# A nanobody against a bacterial DjlA N-terminal domain-containing protein

The starting design was a nanobody (VHH) that sat with all three CDR loops against a mostly helical face of its target, a bacterial co-chaperone DjlA N-terminal domain-containing protein. Nothing here was measured: the structures and the effects on binding are all computational predictions.

Target: MADWKKVAKAALLSDGRIDTKEVEILKEYIFADGKVDKSELDFLAELKHGSTGSVRAFSELFLEAVKSHMLADGSISDTETKWLRKAIFADQTVDADEIALLKALKAGAKSTSPEFDALYAECVKE

Starting nanobody: QVQLQESGGGLVQPGGSLRLSCAASGTRRRPLVMGWYRQAPGKERELVASILVEIFQAYAESVEGRFTISRDNVKNTLYLQMNSLKPEDTAMYYCRDEFTESWGQGTQVTVSS

Predicted complex (target, then binder):
């Protein structure tokens, strides 16, 4: 057994799904003080990448955590945009939930970086 | 900064039981992933059990079925219930907050025949 993260991921993904009750408990821990820190976000991204895509309640939790973290300081930086590209927008397809996320980030931020504006224009076409 | 303090170690005969506790303080955020580790003399520190929130647990093969990890989110306390103890379980036991990588000071468990 090499690493607690590998053990935790394997246990969490052993049946390919996390049930709704389990997602609610995760949400309680992650949003306990109204903020999502970077290490929690990275952990959730790692779980998302390891799943087979069958966990809708988890996907909703993940996108809500991304939104909460990115909007916490009122601006969306180039660094945060690079993270978004790698964690969410790396594959060839952009689904409706991901477009909704970009729209929510643009609407909720006081300012956005040029890198974010470029990402937004790439994904949200008229 | 999270601070962790273990307790509940001691001397016990083979086949006995102990319950270790780890109190977490120094932060308003409850740790997402916690673990129990142990280190016997001359050995590397090894993972014994881990818990994600209150719902997912994993165990080293050597302790599965005998040890139970749990936590109480109201008290912000991590537990390790150790049953059917063997001399091989003799070690210093540490709790860890896996995200901050913070360690406790350790509590000694000694199982003597």
């Amino acid at each position: 057994m090499a690493d607690w993260k590998k053990v935790a991921k394997a246990a969490l993904l052993s049946d390919g799904r996390i049930d709704t009750k389990e997602v609610e408990i995760l949400k309680e821990y992650i949003f306990a003080d109204g903020k999502v820190d970077k290490s929690e976000l990275d952990f959730l991204a790692e779980l998302k990448h390891g799943s087979t895509g069958s966990v809708r309640a988890f996907s909703e939790l993940f996108l809500e955590a991304v939104k909460s973290h990115m909007l916490a300081d009122g601006s969306i930086s180039d660094t945060e945009t690079k993270w978004l590209r790698k964690a969410i927008f790396a594959d060839q397809t952009v689904d409706a939930d991901e477009i909704a996320l970009l729209k929510a980030l643009k609407a909720g931020a006081k300012s956005t970086s040029p890198e974010f504006d470029a990402l937004y224009a790439e994904c949200v076409k008229e | 900064q999270v601070q962790l303090q273990e307790s509940g170690g001691g001397l016990v005969q083979p086949g006995g039981s102990l319950r270790l506790s780890c109190a977490a303080s120094g932060t308003r955020r409850r740790p997402l992933v916690m673990g129990w580790y142990r280190q016997a003399p001359g050995k590397e520190r090894e993972l014994v059990a881990s818990i994600l929130v209150e719902i997912f647990q994993a165990y080293a093969e050597s302790v599965e079925g005998r040890f139970t990890i749990s936590r109480d989110n109201v008290k912000n306390t991590l537990y390790l219930q150790m049953n059917s103890l063997k001399p091989e379980d003799t070690a210093m036991y540490y709790c860890r907050d896996e995200f901050t990588e913070s360690w406790g000071q350790g509590t000694q468990v000694t199982v003597s025949s």

Numbering runs sequentially along each chain, with no antibody scheme. CDR1 reached into an acidic patch formed by the target's Asp33, Asp37 and Glu40. CDR2 lay along the helix bearing the target's Glu22, Ile25, Leu26 and Tyr29, while CDR3 covered its Trp4 and Phe43. Each step made one or two swaps in the template, the best nanobody up to that point, and was judged against it.

## The contacts of CDR2 and CDR3

Step 1 was E54P, at a CDR2 glutamate that hydrogen-bonded to the target's Tyr29. The predicted outcome, relative to the template, was a loss. The nanobody no longer had a reliable placement. Proline cannot make that side-chain bond, and it also constrains the backbone, which may have distorted the loop.

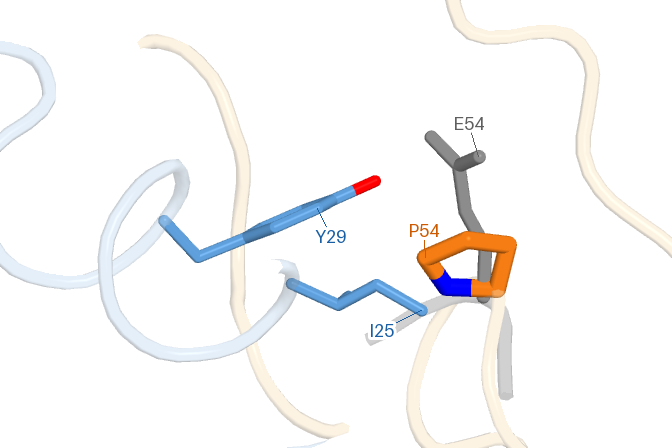
E54P beside target Ile25 and Tyr29, with the old side chain in gray, the new one in orange and target residues in blue. Each close-up shows one of several predicted models, with close polar atoms joined by dashes; some don't hold up in repeat predictions, and the text doesn't count them.

Step 2, F99H, replaced a CDR3 phenylalanine that lay against the target's Trp4, Ser39, Glu40 and Phe43. This gave a worse predicted binder, with an uncertain binding mode. The more polar histidine ring may have sat poorly among the target's aromatics.

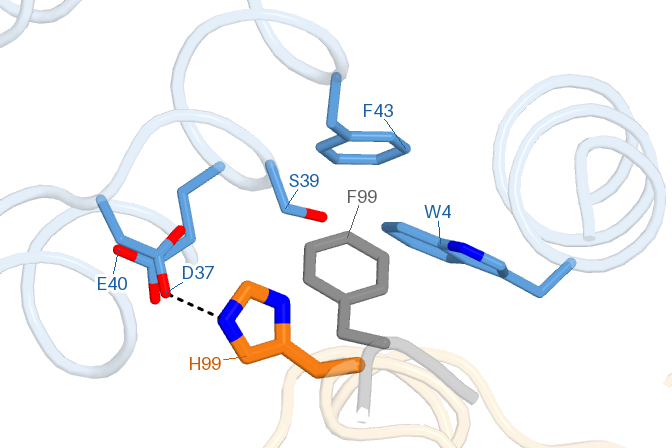
F99H with target Trp4, Ser39, Glu40 and Phe43.

Step 3 was E98W, where the CDR3 glutamate both touched and hydrogen-bonded to the target's Trp4. Computed binding was essentially unchanged. The tryptophan lost the hydrogen bond but contacted target Trp4 and Phe43, so added packing perhaps offset the polar loss. The starting design remained the template.

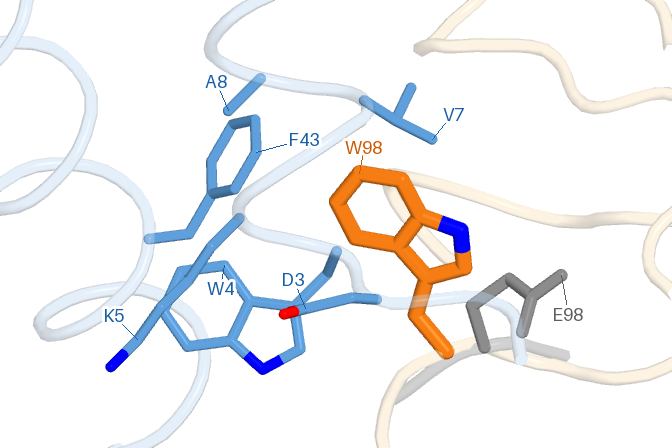
E98W near target Trp4, Val7 and Phe43.

## CDR1 and the acidic patch

Step 4 was R29N. The binder's Arg29 formed salt bridges with target Asp33, Asp37 and Glu40 and hydrogen-bonded to the backbone of target Ile30 and Lys35. Against the template, the prediction was a loss, and no dependable pose emerged. Asparagine is short and neutral, so it probably could neither reach into the site nor balance its charge.

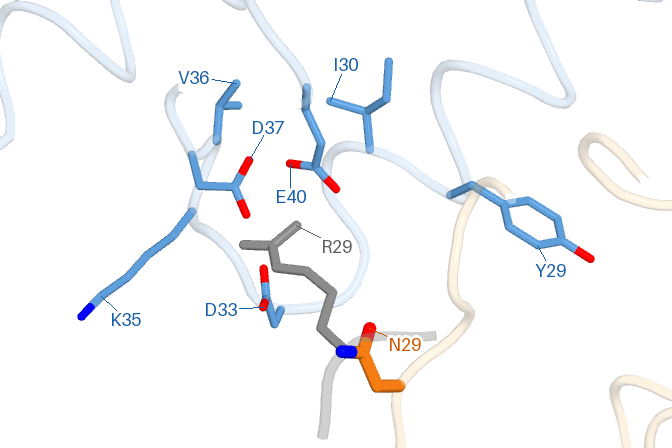
R29N among target Ile30, Asp33, Lys35, Asp37 and Glu40.

Step 5, R29K, replaced the same arginine, with its salt bridges and backbone hydrogen bonds. The result was a far better predicted binder, which became the template. Lysine kept the backbone bonds and the bridges to target Asp33 and Glu40, and added contact with target Ala32. It gave up Asp37, but the binder's Arg28 now paired with both target aspartates. The compact ammonium group probably fitted the site well while leaving room for its neighbour to engage.

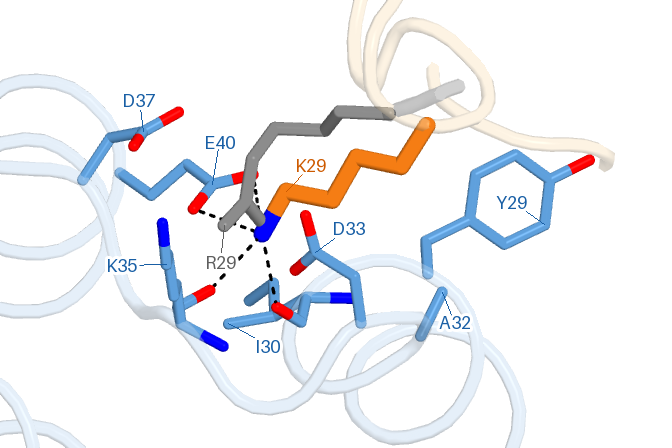
R29K with target Ile30, Ala32, Asp33, Lys35, Asp37 and Glu40.

Step 6 was R30I, at a binder arginine that in this template simply leaned on the target's Tyr29. Predicted binding stayed about the same. Isoleucine kept that contact, suggesting that the aliphatic part of arginine had been enough. Elsewhere, binder Val53 and Phe56 lost touch with target Ile25 and Glu22, while binder Lys29, Phe56 and Asn73 gained contact with target Asp33, Ala10 and Tyr29, respectively.

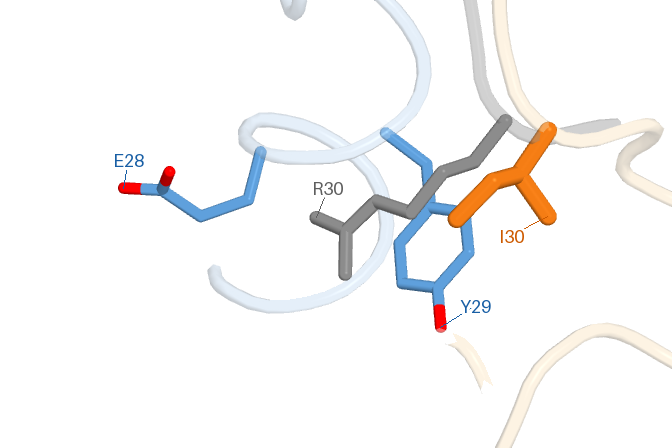
R30I next to target Glu28 and Tyr29.

## The helical face and its CDR1 flank

Step 7 combined F56V/F99Q. The binder's Phe56, in CDR2, touched target Ala11, Leu12 and Glu22, and its Phe99 touched target Trp4, Ser39, Glu40 and Phe43. The computed outcome was a wash. Val56 retained Ala11 and Leu12, and Gln99 only Trp4. Neither ring seemed indispensable in this template, and since polar glutamine was accepted here, polarity alone may not explain the earlier histidine result.

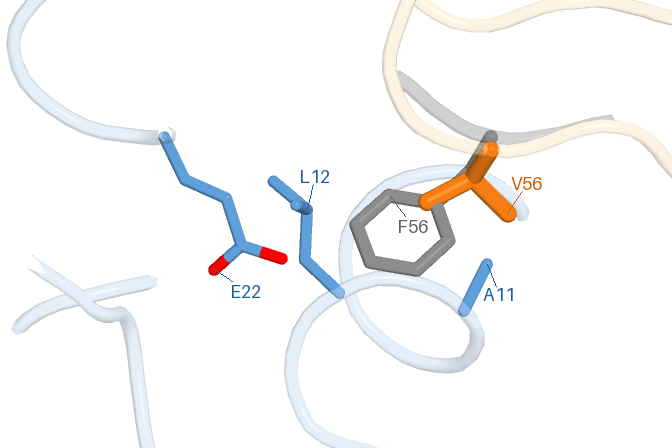
F56V with target Ala11, Leu12 and Glu22.

Step 8 was R30N/V53W. Both old residues rested on the target's Tyr29, and the binder's Val53 also met target Ile25. The pair made a far worse predicted binder, with no trustworthy placement. Tryptophan may have been too bulky against the helix, or asparagine a poor partner for the tyrosine, but the effects could not be separated.

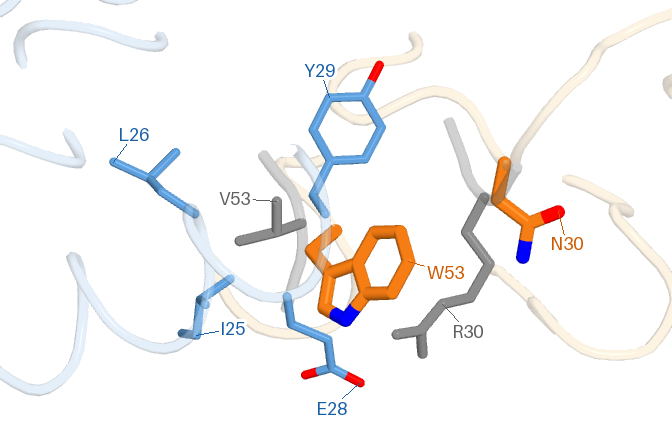
V53W and R30N beside target Ile25, Leu26, Glu28 and Tyr29.

Step 9, R28F, removed the CDR1 arginine that lay against target Asp33 and Lys35 and formed salt bridges with Asp33 and Asp37. Modelled binding weakened. Phenylalanine found no stable partner, and the binder's Lys29 traded its contact with target Ala32 for closer contact with Asp33. A neutral ring presumably had little to offer the exposed carboxylates.

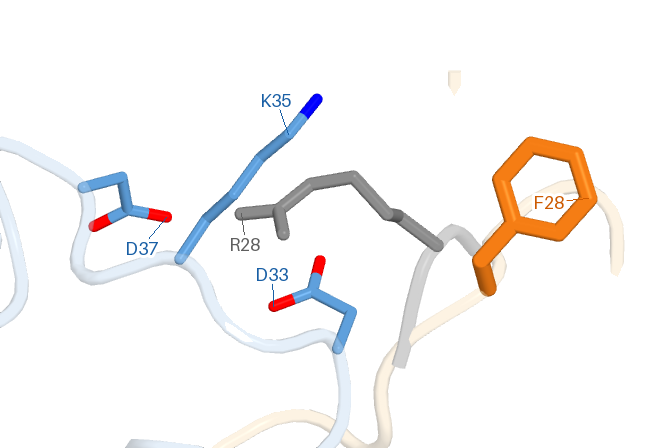
R28F facing target Asp33, Lys35 and Asp37.

Step 10 paired R30F/F56I, replacing the binder's Arg30 on target Tyr29 and its Phe56 on target Ala11, Leu12 and Glu22. The predicted outcome was a large loss, and the pose became unreliable. Position 56 had accepted valine, which cast suspicion on the rigid ring at 30, though this step alone could not assign blame.

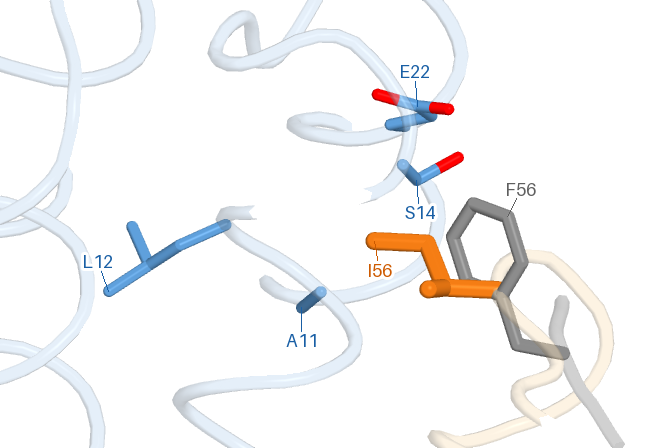
F56I near target Ala11, Leu12, Ser14 and Glu22.

Step 11 was P31V, at a CDR1 proline that only grazed the target's Tyr29. This produced a far worse predicted binder, without a well-defined pose. So slight a contact does not explain the result. More likely, proline held the loop in a shape that presented the binder's Arg28 and Lys29 to the target.

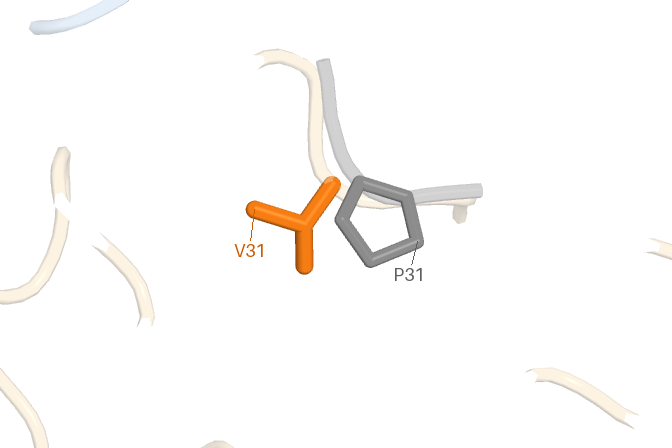
P31V, with no target residue near enough to be drawn.

Step 12, R28D, returned to the arginine that bridged target Asp33 and Asp37. Computed binding was greatly weakened. The aspartate made no lasting contact, and the binder's Lys29 again shifted its packing from target Ala32 to Asp33. Repulsion from the acidic patch would explain why reversing the charge cost more than removing it.

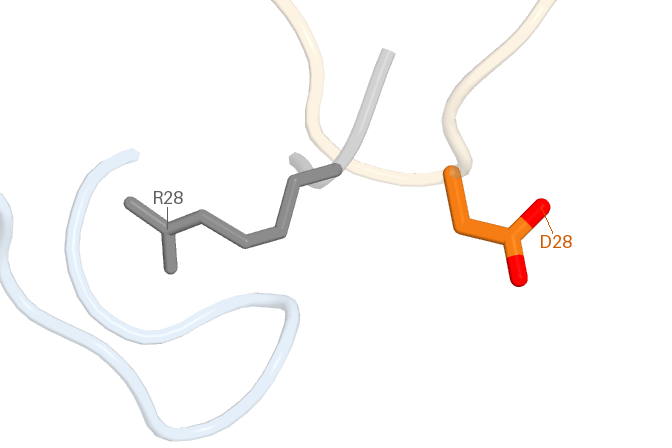
R28D, with the old binder laid onto the new pose and no target residue near enough to be drawn.

## CDR2 and the surface around target Tyr29

Step 13 was F56I alone, again replacing the ring that touched target Ala11, Leu12 and Glu22. Compared with the template, the prediction was a wash. Isoleucine kept only Leu12, so the other contacts apparently contributed little. This pointed to R30F, alone or in combination, as the trouble in step 10.

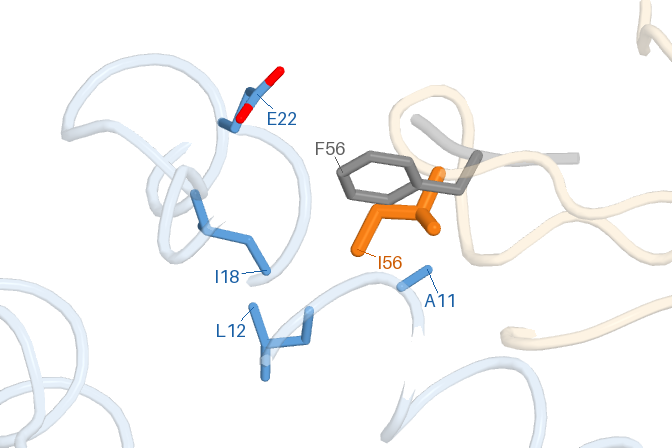
F56I with target Ala11, Leu12, Ile18 and Glu22.

Step 14, V53A, trimmed the CDR2 valine that lay on target Ile25 and Tyr29. It gave a better predicted binder and was carried forward with R29K in the new template. Alanine touched only Tyr29, so added contact did not explain the gain. The smaller side chain may have eased crowding against the helix.

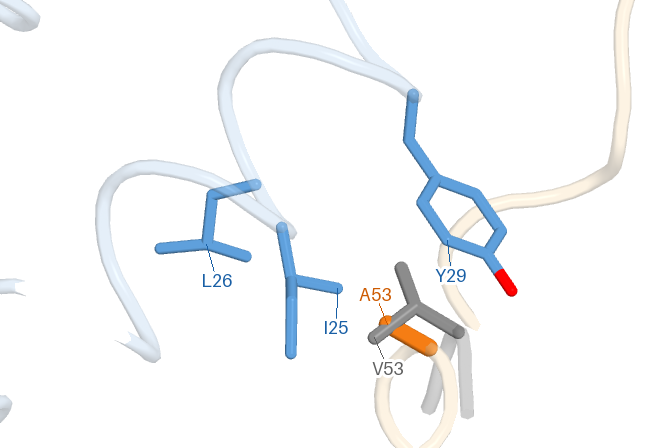
V53A against target Ile25, Leu26 and Tyr29.

Step 15 was R30K, at the binder arginine resting on target Tyr29. Modelled binding was about unchanged. Lysine made the same contact, as isoleucine had, consistent with an aliphatic surface being sufficient there.

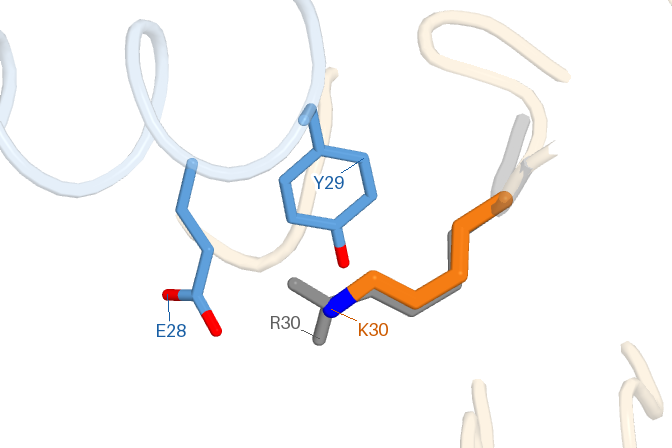
R30K beside target Glu28 and Tyr29.

## CDR3 and CDR2 around the shared surface

Step 16 combined F99L/T100R in CDR3. The binder's Phe99 contacted target Trp4, Ser39, Glu40 and Phe43, whereas Thr100 had no consistent partner. The predicted outcome was a wash. Leu99 touched Trp4, Glu40 and Phe43 and made a backbone hydrogen bond with Ser39, and Arg100 formed a salt bridge with target Asp37. The binder's Arg28, however, lost a hydrogen bond to the backbone of target Lys35. Another cation may have added little to a patch already served by CDR1.

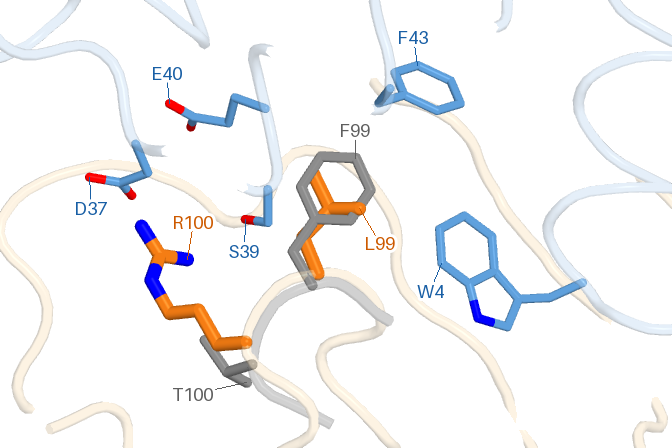
F99L and T100R with target Trp4, Asp37, Ser39, Glu40 and Phe43.

Step 17 was E54D/T100R. The binder's Glu54 lay against target Tyr29 and hydrogen-bonded to it, while Thr100 was still unengaged. Predicted binding showed no real change. The shorter Asp54 only brushed Tyr29, and Arg100 bridged target Asp37 and Glu40. Binder Leu47 gained target Met1, but binder Leu32 and Leu52 lost target Phe43, and binder Ile55 lost target Glu22. Gains and losses may have cancelled. That the Tyr29 bond could be spared here also favored a backbone explanation for E54P.

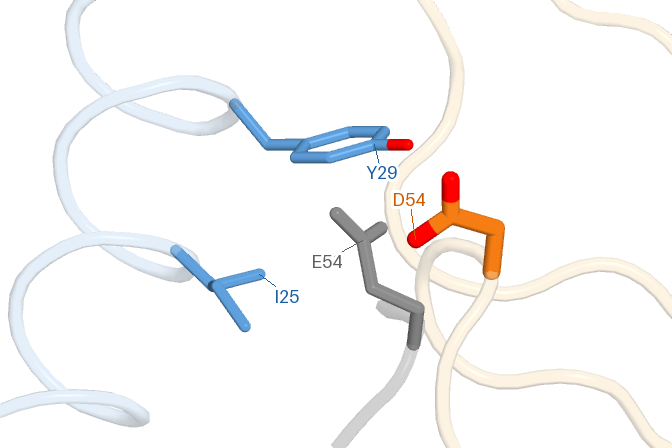
E54D near target Ile25 and Tyr29.

Step 18 joined F56A/F99L. In this template the binder's Phe56 touched only target Ala11, and Phe99 still met target Trp4, Ser39, Glu40 and Phe43. Computed binding improved, and both swaps entered the template. Ala56 contacted target Ala10 and Ala11, while Leu99 kept Trp4, Ser39 and Glu40 but not Phe43. Shedding bulk may have let the surfaces settle together. Neither swap was tried alone, so the credit belonged to the pair.

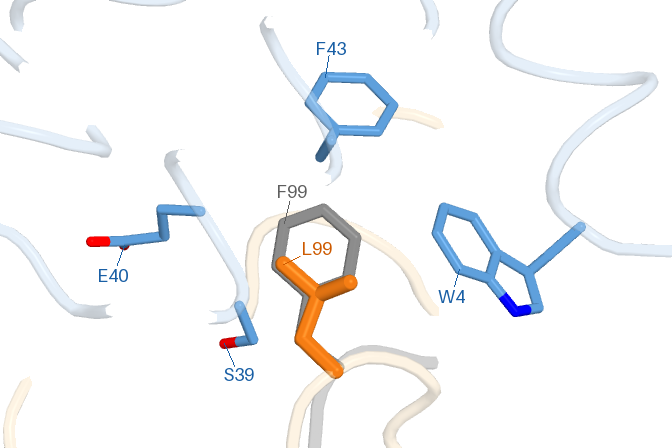
F99L with target Trp4, Ser39, Glu40 and Phe43.

Step 19 was S50N/A58D, at two small CDR2 residues that both touched the target's Val7. Relative to the template, the predicted outcome was a wash. Both new residues kept Val7, Asn50 added a hydrogen bond to the backbone of target Asp3, and Asp58 reached target Lys6. The cost of taking these polar groups out of water may have offset their contacts, and the template stood.

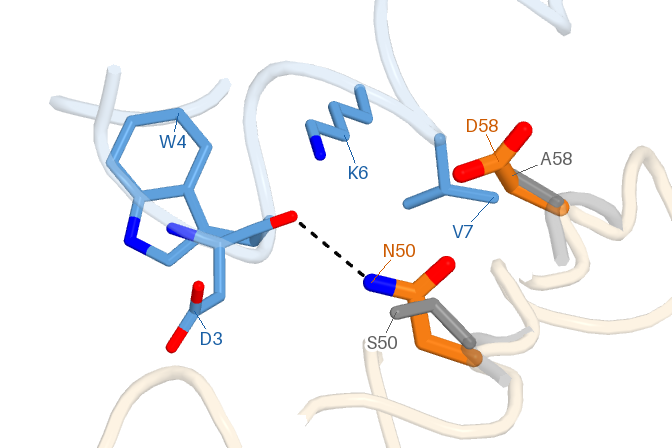
S50N and A58D near target Asp3, Trp4, Lys6 and Val7.

## What this target wants from a binder

The best design came from step 18 and carried R29K/V53A/F56A/F99L. It was predicted to bind far better than the start, and its interface was modelled with confidence.

Final nanobody: QVQLQESGGGLVQPGGSLRLSCAASGTRKRPLVMGWYRQAPGKERELVASILAEIAQAYAESVEGRFTISRDNVKNTLYLQMNSLKPEDTAMYYCRDELTESWGQGTQVTVSS

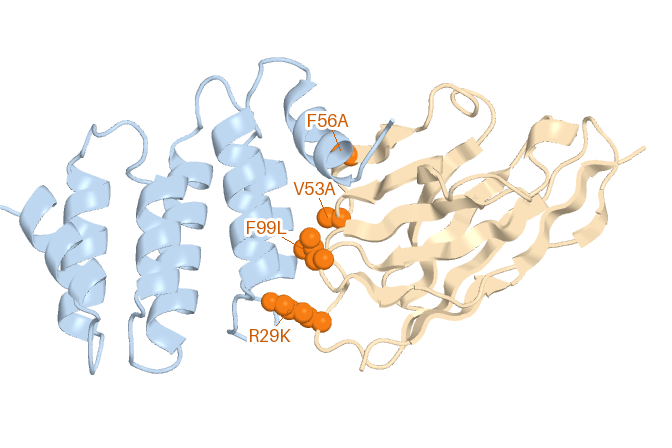
The final complex, with the target in pale blue, the binder in pale orange and the side chains that differ from the start as orange spheres.

Above all, the predictions favor positive charge from CDR1 at the target's acidic patch. Lysine suits binder position 29, where it meets target Asp33, Glu40 and the backbone of Ile30 and Lys35. Arginine suits position 28, bridging target Asp33 and Asp37. Pro31 is worth keeping behind them, probably for loop shape.

Across the helices, the predictions favor modest nonpolar side chains: alanine at binder position 53 against target Tyr29, and the pairing of alanine at 56, on target Ala10 and Ala11, with leucine at 99, by target Trp4. The binder's Leu32, Val33, Leu52 and Ile55 supply further hydrophobic contact, though they were never varied. Position 30 accepts arginine, lysine or isoleucine against target Tyr29.

The predictions argue against an aromatic or acidic residue at binder position 28, asparagine at 29, valine at 31, proline at 54 and histidine at 99. Asparagine or phenylalanine at 30 and tryptophan at 53 are suspect, but appeared only in double swaps. Extra contacts from positions 50, 58, 98 and 100 brought no net predicted gain in the variants tried, which suggests that fit and well-placed charge matter more here than added contact.